The target is a cytokinin riboside 5'-monophosphate phosphoribohydrolase from the Terrabacteria group: MNVAVYCGASIGSSEEYKQITKELGKWLGENQYNLVYGGGNAGLMGIIAETAIEENCEVTGIIPEFLVARELAKENLTSLIVVSNMHERKQKMIELADLYVALPGGPGTIEEITEVISWGRIGQHANPCVLINFNGFFDPLKQQYQAMVTEGFLTQEDFDKILFATSLDEIDSFVTDFVPPAIRVYK

The starting design is a minibinder of 94 residues: RKIVVTVTVKKLGKNTYKADINLTDKKGEKSSLEAILDGNEATSKPNKNIKVMAVYANEDEGIMIIVLQLKSGKLLPVVFELVADTITETKEFN

Co-folded model of the target and the binder:
């Protein structure tokens, strides 16, 4: 299974963001999953890629041409795709992955995961979306989505396709219940 | 003590190029690779020291990027402005 991970080029205010990122990378290795990510070298992006490589995952980077000189990973990617712009990066990450995971991050991370959620609603994919809700980081966003359901702008069914995870074990259960194993093999 | 990479690209046709890649490592040891670039794809014979990891070419924007990978796993991006039918870029890497 290919897992797209959305995260930023900074490490945040706490060492704990680095630790949860390493735990996610180890979780990828334990499940024999592969990483799809933004191709960069800095911050949490560098940490998830480095950890996945250490865990013997296949790691695919997808990077816009204008970022190659400044941000490209220094070594050890399994595959690299250079695209024309940020839109093509987002599209290619959605196409290549079977699960979409956002770590805590800034506005770009929020934009990326909320776009993936929106694309699922219009049938561009049928895969689970997960936000790593470390210390309630994503509680404000979850509350906004709950308000959308209450006010009739989002169905409960579509909201249920999004997991605000407080542990990695929740992801395992969510993915298992989301798609029958035989159907997942063919998608 | 730097890795020196020289890449010459020659246009063969629309979105098609021949790339001649020459590398001198930190010890002064030389390696070479010839690749055919067609759009964003590269074809070459296997080489134990160098492979073409990715290609991006846009003739309308006048840009090409070739990302090489060494045996060590190190990634070496080389950027070209497509202003002529034959272009040579030399880059140094730590």
């Amino acid at each position: 299974m290919n897992v797209a991970v959305y995260c930023g080029a900074s490490i945040g205010s706490s060492e704990e963001y680095k630790q949860i990122t390493k735990e996610l990378g180890k979780w990828l290795g334990e499940n024999q999953y592969n990483l799809v990510y933004g191709g960069g070298n800095a911050g949490l992006m560098g940490i998830i890629a480095e950890t996945a490589i250490e865990e013997n995952c296949e790691v695919t980077g997808i990077i816009p041409e204008f970022l190659v000189a400044r941000e490209l990973a220094k070594e050890n990617l399994t595959s690299l795709i250079v695209v024309s712009n940020m839109h093509e990066r987002k599209q290619k990450m959605i196409e290549l992955a079977d699960l979409y995971v956002a770590l805590p991050g800034g506005p770009g991370t929020i934009e990326e995961i909320t776009e993936v959620i929106s694309w699922g609603r219009i049938g561009q994919h049928a895969n689970p979306c997960v936000l790593i809700n470390f210390n309630g980081f994503f509680d404000p966003l979850k509350q906004q989505y709950q308000a959308m359901v209450t006010e009739g702008f989002l169905t409960q069914e579509d909201f249920d396709k999004i997991l605000f995870a407080t542990s990695l074990d929740e992801i395992d259960s969510f993915v298992t219940d989301f798609v029958p194993p035989a159907i997942r093999v063919y998608k | 003590r730097k890795i020196v990479v020289t890449v010459t690209v020659k246009k063969l046709g629309k979105n098609t190029y021949k790339a001649d890649i020459n590398l001198t490592d930190k010890k002064g040891e030389k390696s070479s690779l010839e690749a055919i670039l067609d759009g964003n794809e590269a074809t070459s014979k296997p080489n134990k020291n160098i492979k073409v990891m990715a290609v991006y070419a846009n003739e309308d924007e006048g840009i090409m990027i070739i990302v090489l990978q060494l045996k060590s796993g190190k990634l070496l991006p080389v950027v070209f402005e497509l202003v002529a039918d034959t272009i040579t870029e030399t880059k140094e890497f730590n």

The site runs from target E65 to S84, taking in part of a helix, a loop from L72 to T78, and a strand bearing L80, V82 and V83. The binder faces it with strands 5, 6 and 7. All structures and outcomes here are computed predictions, untested by experiment. Each trial makes one substitution in the current lead, the best design so far, which at first is the starting design.

## Trial 1: L75V

Problem: Binder L75, on strand 7, lies against target K74, E75 and L77 and shares a backbone hydrogen bond with that lysine. Is the L75V variant going to bind worse?

Solution: Yes, it is predicted to bind worse. Valine touches only target E75, the backbone bond goes, and other binder residues lose touch with target V68 and T78. New contacts elsewhere, including a salt bridge to target E75, do not compensate. Valine is probably too short to seat this strand against the loop.

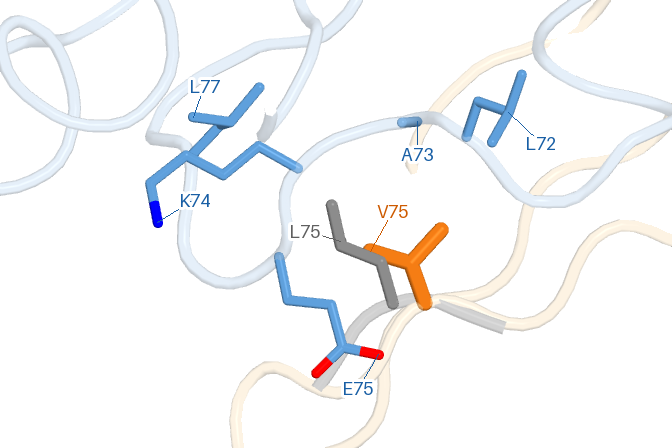
L75V beside target L72, A73, K74, E75 and L77, with the old side chain gray, the new one orange and the target's residues blue. Here and below, any dashes link polar atoms that lie close in one sampled model; the discussion ignores those that don't recur across predictions.

## Trial 2: M53L

Problem: Binder M53, on strand 5, touches target L77, T78, S79 and L80. Is M53L worth making?

Solution: Probably, yes. A gain in binding is predicted, and M53L joins the current lead. Leucine touches only target S79 and L80, so the contacts alone do not explain the gain. Its less flexible side chain may cost less to hold in place.

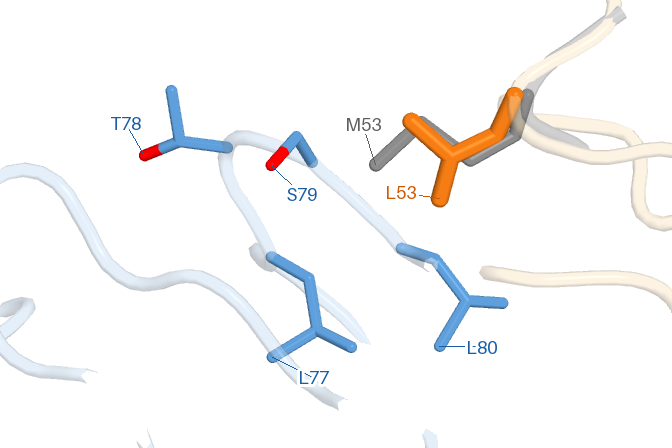
M53L with target L77, T78, S79 and L80.

## Trial 3: V79I

Problem: Binder V79, on strand 7, has no steady contact with the target. What is V79I likely to do to binding?

Solution: It is predicted to enhance binding, and V79I is carried forward. Isoleucine reaches A69 on the target helix, so its extra carbon plausibly extends the nonpolar interface.

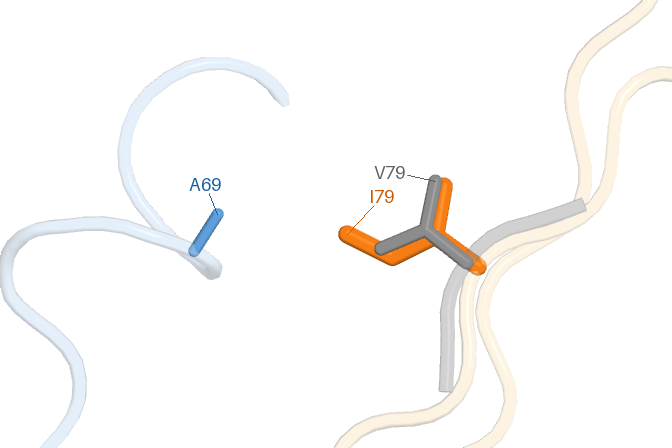
V79I with target A69.

## Trial 4: Y56I

Problem: Binder Y56, on strand 5, rests on target E65, V82, V83 and S84 and hydrogen bonds to the serine. Does the Y56I variant hold onto the target as well as before?

Solution: No, it is predicted to hold on far less well. The variant cannot be placed reliably on the target, so its contacts are unknown. A short, branched side chain presumably cannot cover the surface that the ring spans.

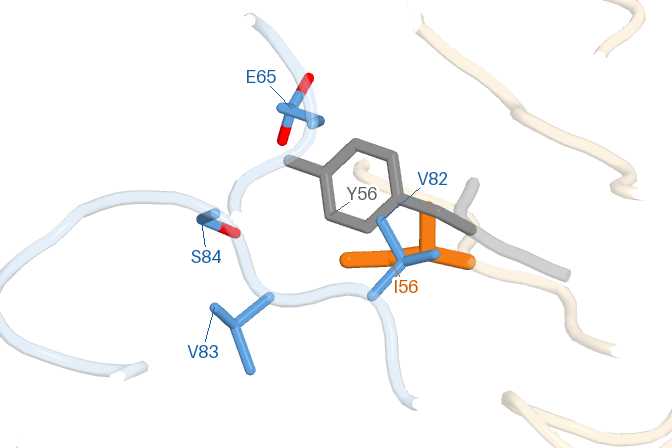
Y56I with target E65, V82, V83 and S84.

## Trial 5: E61K

Problem: Binder E61 sits in a loop near target E65, another negative charge. What is the binding outcome of E61K?

Solution: An improvement is predicted, and E61K enters the current lead. The lysine finds no lasting partner on the target, so the benefit probably comes from relieving charge repulsion.

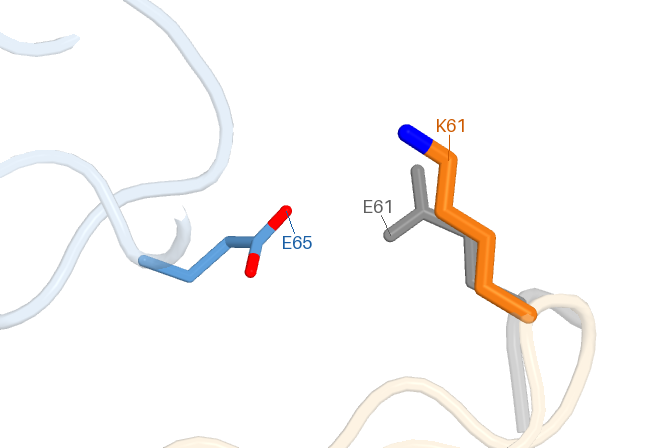
E61K with target E65.

## Trial 6: Y56R

Problem: Binder Y56 spans from E65 on the target helix to target V82, V83 and S84. Will the Y56R variant bind worse?

Solution: Yes, predicted binding is far worse. Arginine forms a salt bridge with target E65 and keeps a hydrogen bond to target S84, while binder N58 also bonds to that glutamate. Contact with target V83 is lost, however. The added polar bonds seem a poor exchange for the packing of an aromatic ring.

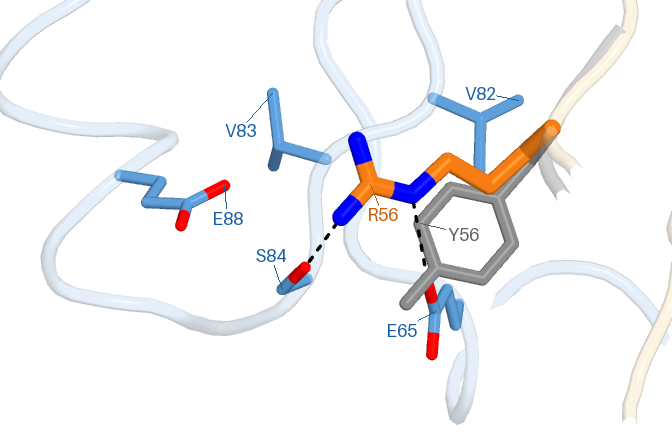
Y56R with target E65, V82, V83, S84 and E88.

## Trial 7: I65M

Problem: Binder I65, on strand 6, presses against E65 and V68 of the target helix. Is I65M worthwhile?

Solution: Probably not; binding is predicted to fall. Methionine touches the same residues, which leaves the cause unclear. Isoleucine's stiffer, branched shape may suit the strand better.

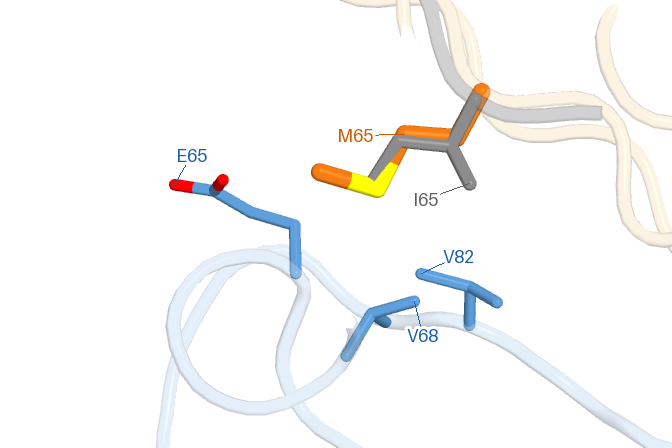
I65M with target E65, V68 and V82.

## Trial 8: L75Q

Problem: In the current lead, binder L75 nestles among target L72, A73, K74, E75 and L77, bonding backbone to backbone with the lysine. How is L75Q likely to affect binding?

Solution: It is expected to diminish binding greatly. Glutamine hydrogen bonds to the backbone of target K74 but packs only against target E75, and binder V67 and P77 both lose target L72. A polar amide probably cannot replace leucine in this nonpolar cluster.

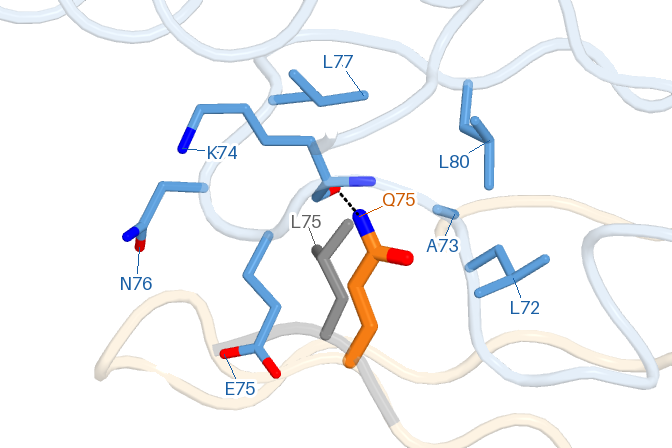
L75Q with target L72 through L77, and L80.

## Trial 9: P77V

Problem: Binder P77, on strand 7, contacts target V68 and L72. Does the P77V variant grip the target as well as the current lead?

Solution: No, its modelled grip is weaker. Valine keeps target V68 but loses L72. Proline's ring may fit better between the two, or hold the backbone in a helpful shape.

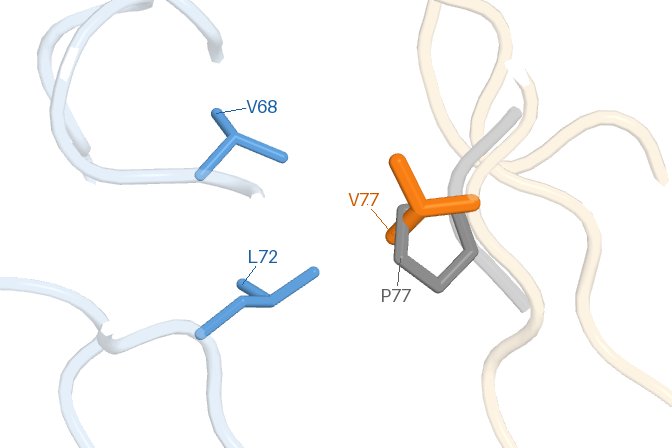
P77V with target V68 and L72.

## Trial 10: K74T

Problem: Binder K74, on strand 7, only grazes target K74 and E75. What does K74T mean for binding?

Solution: No meaningful shift is predicted, and the current lead keeps its lysine. Threonine brushes the same residues just as lightly, suggesting that this side chain contributes little.

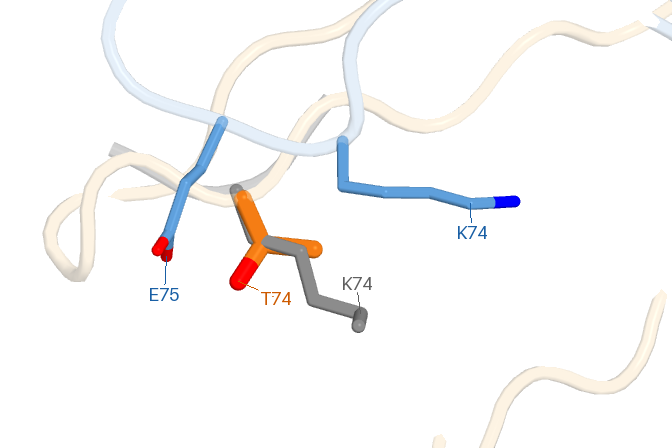
Binder K74T with target K74 and E75.

## Trial 11: Y56M

Problem: Binder Y56 covers target E65, V82, V83 and S84. Is Y56M, with its flexible nonpolar side chain, going to bind worse?

Solution: Yes, a large loss is predicted. Methionine retains target E65 and V82 but gives up V83 and S84, including the hydrogen bond. Nonpolar character alone is apparently not enough here.

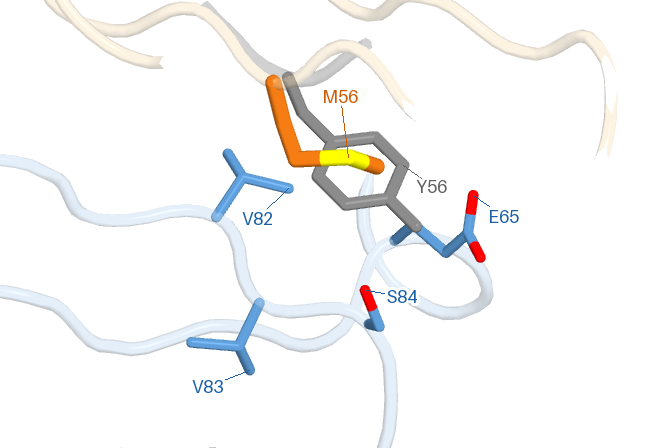
Y56M with target E65, V82, V83 and S84.

## Trial 12: Y56W

Problem: Y56W puts a larger ring where binder Y56 meets target E65, V82, V83 and S84. Is it worth it?

Solution: Not for binding; no real change is expected, and tyrosine stays. Tryptophan reproduces those contacts and the hydrogen bond to target S84. Set beside isoleucine, arginine and methionine, it suggests that the position needs a broad aromatic face, perhaps helped by that bond.

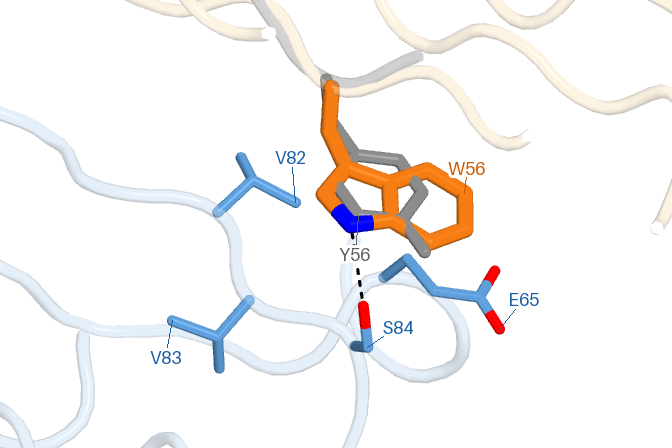
Y56W with target E65, V82, V83 and S84.

## Trial 13: K51R

Problem: Binder K51, on strand 5, makes no consistent contact with the target. What is K51R likely to do to binding?

Solution: Likely nothing, according to the prediction, so it is not adopted. Arginine does add a hydrogen bond to the backbone of target T78. At the rim of an interface, such a bond may do little more than replace one with water.

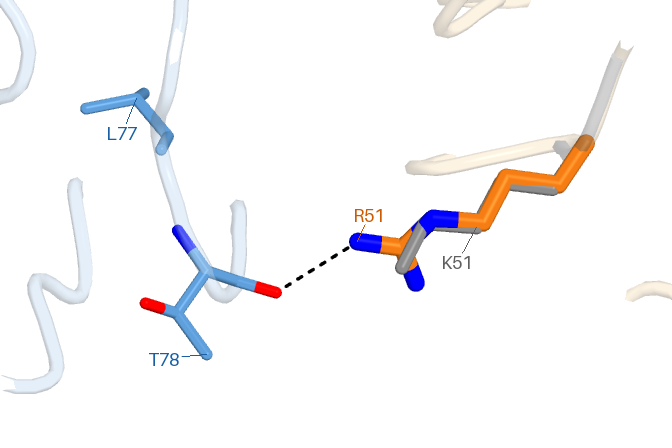
K51R with target L77 and T78.

## Trial 14: L53Y

Problem: In the current lead, binder L53 leans on target L80 alone. Does the L53Y variant hold on as well?

Solution: No, its computed hold is far weaker. Tyrosine hydrogen bonds to the target backbone at K74, N76 and L77 and touches target K74, E75 and L80, but the binder shifts. Despite further new contacts, binder I65 loses target V68, and binder V67 loses target L72 and L80. The bulky ring probably pries the central nonpolar surfaces apart.

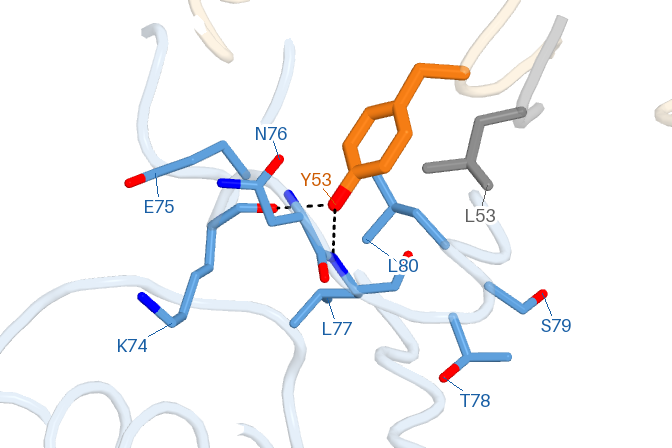
L53Y with target K74 through L80.

## Trial 15: T16I

Problem: Binder T16 lies on strand 2, without a stable target contact. What is the binding outcome of T16I?

Solution: Predicted binding hardly moves, and threonine remains. Isoleucine does not engage the target either, presumably because this position is outside the binding face.

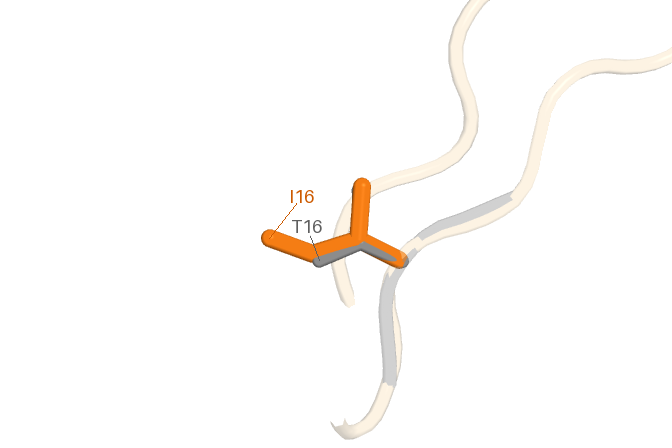
T16I, with no target residue near enough to draw.

## Trial 16: A54V

Problem: Binder A54, on strand 5, sits against target L80. Is the A54V variant going to bind worse?

Solution: Yes, it is predicted to bind much worse. Valine touches target V82 as well as L80, but binder Y56 switches its hydrogen bond from target S84 to E65, and binder Q69 loses its bond to the backbone of target L77. The extra bulk seems to disturb a close fit.

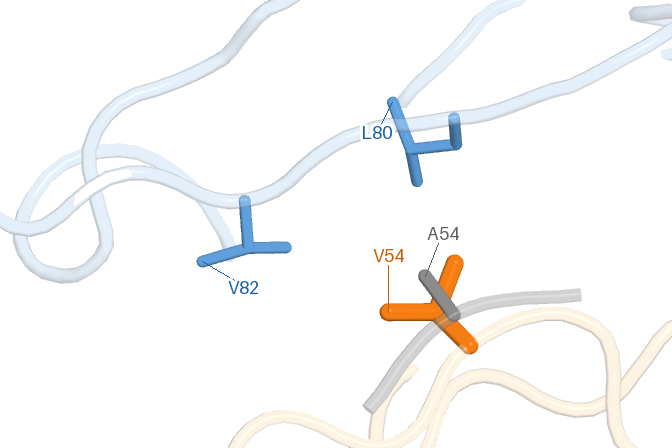
A54V with target L80 and V82.

## Trial 17: I63V

Problem: Binder I63, on strand 6, makes only glancing contact with target E65. Would I63V pay off?

Solution: Not for binding, where no change is expected, so isoleucine stays. Valine skims the same glutamate, and the carbon removed probably does little at the interface.

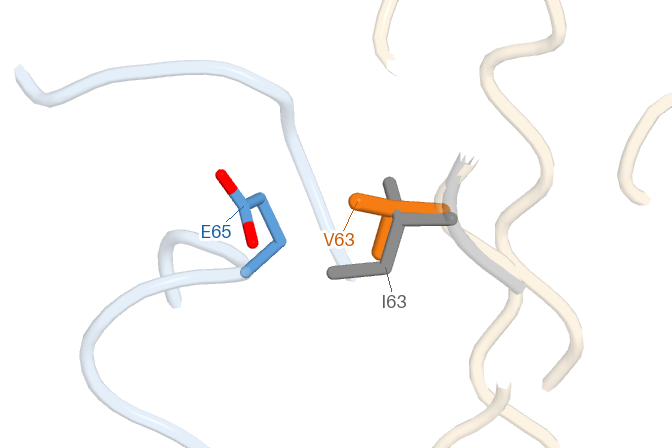
I63V with target E65.

## The resulting design

The best design overall carries M53L/E61K/V79I. Its interface is modelled with confidence, and it is predicted to bind far better than the start.

Its sequence is: RKIVVTVTVKKLGKNTYKADINLTDKKGEKSSLEAILDGNEATSKPNKNIKVLAVYANEDKGIMIIVLQLKSGKLLPVIFELVADTITETKEFN

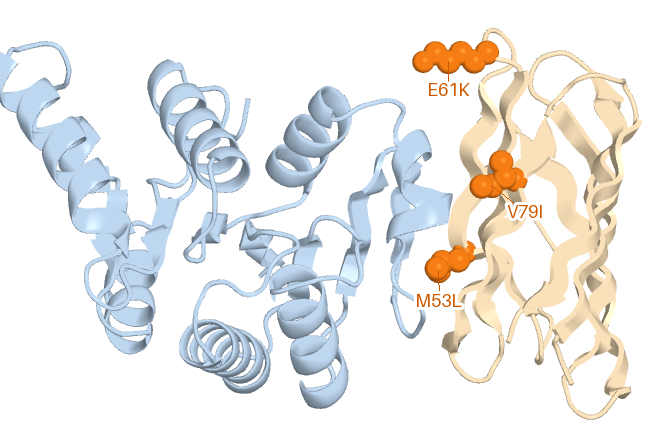
The whole final complex, with the target pale blue, the binder pale orange and the side chains that differ from the start as orange spheres.

## What this target wants

The predictions favor a closely fitted, mostly nonpolar sheet. Binder position 56 needs an aromatic side chain, tyrosine or tryptophan, that spans target E65, V82 and V83 and hydrogen bonds to target S84. Against target L80, the preferred binder residues are leucine at 53 and a small alanine at 54.

Along the target's helix and loop, the favored binder has I65 on target V68, P77 on target V68 and L72, I79 reaching target A69, and L75 tucked into the loop. Binder V67 bridges target L72 and L80, while binder Q69 and G73 hydrogen bond to the loop's backbone, though no trial varies these three. Near target E65, binder position 61 does better with lysine than with a like-charged glutamate. The substitutions tried at binder positions 16, 51, 63 and 74 make little difference.

In the binder, the predictions argue against nonaromatic residues at 56, a bulky ring at 53, added size at 54, a shorter or polar side chain at 75, methionine at 65 and valine at 77. They favor preserving the packing over adding hydrogen bonds or salt bridges at its expense.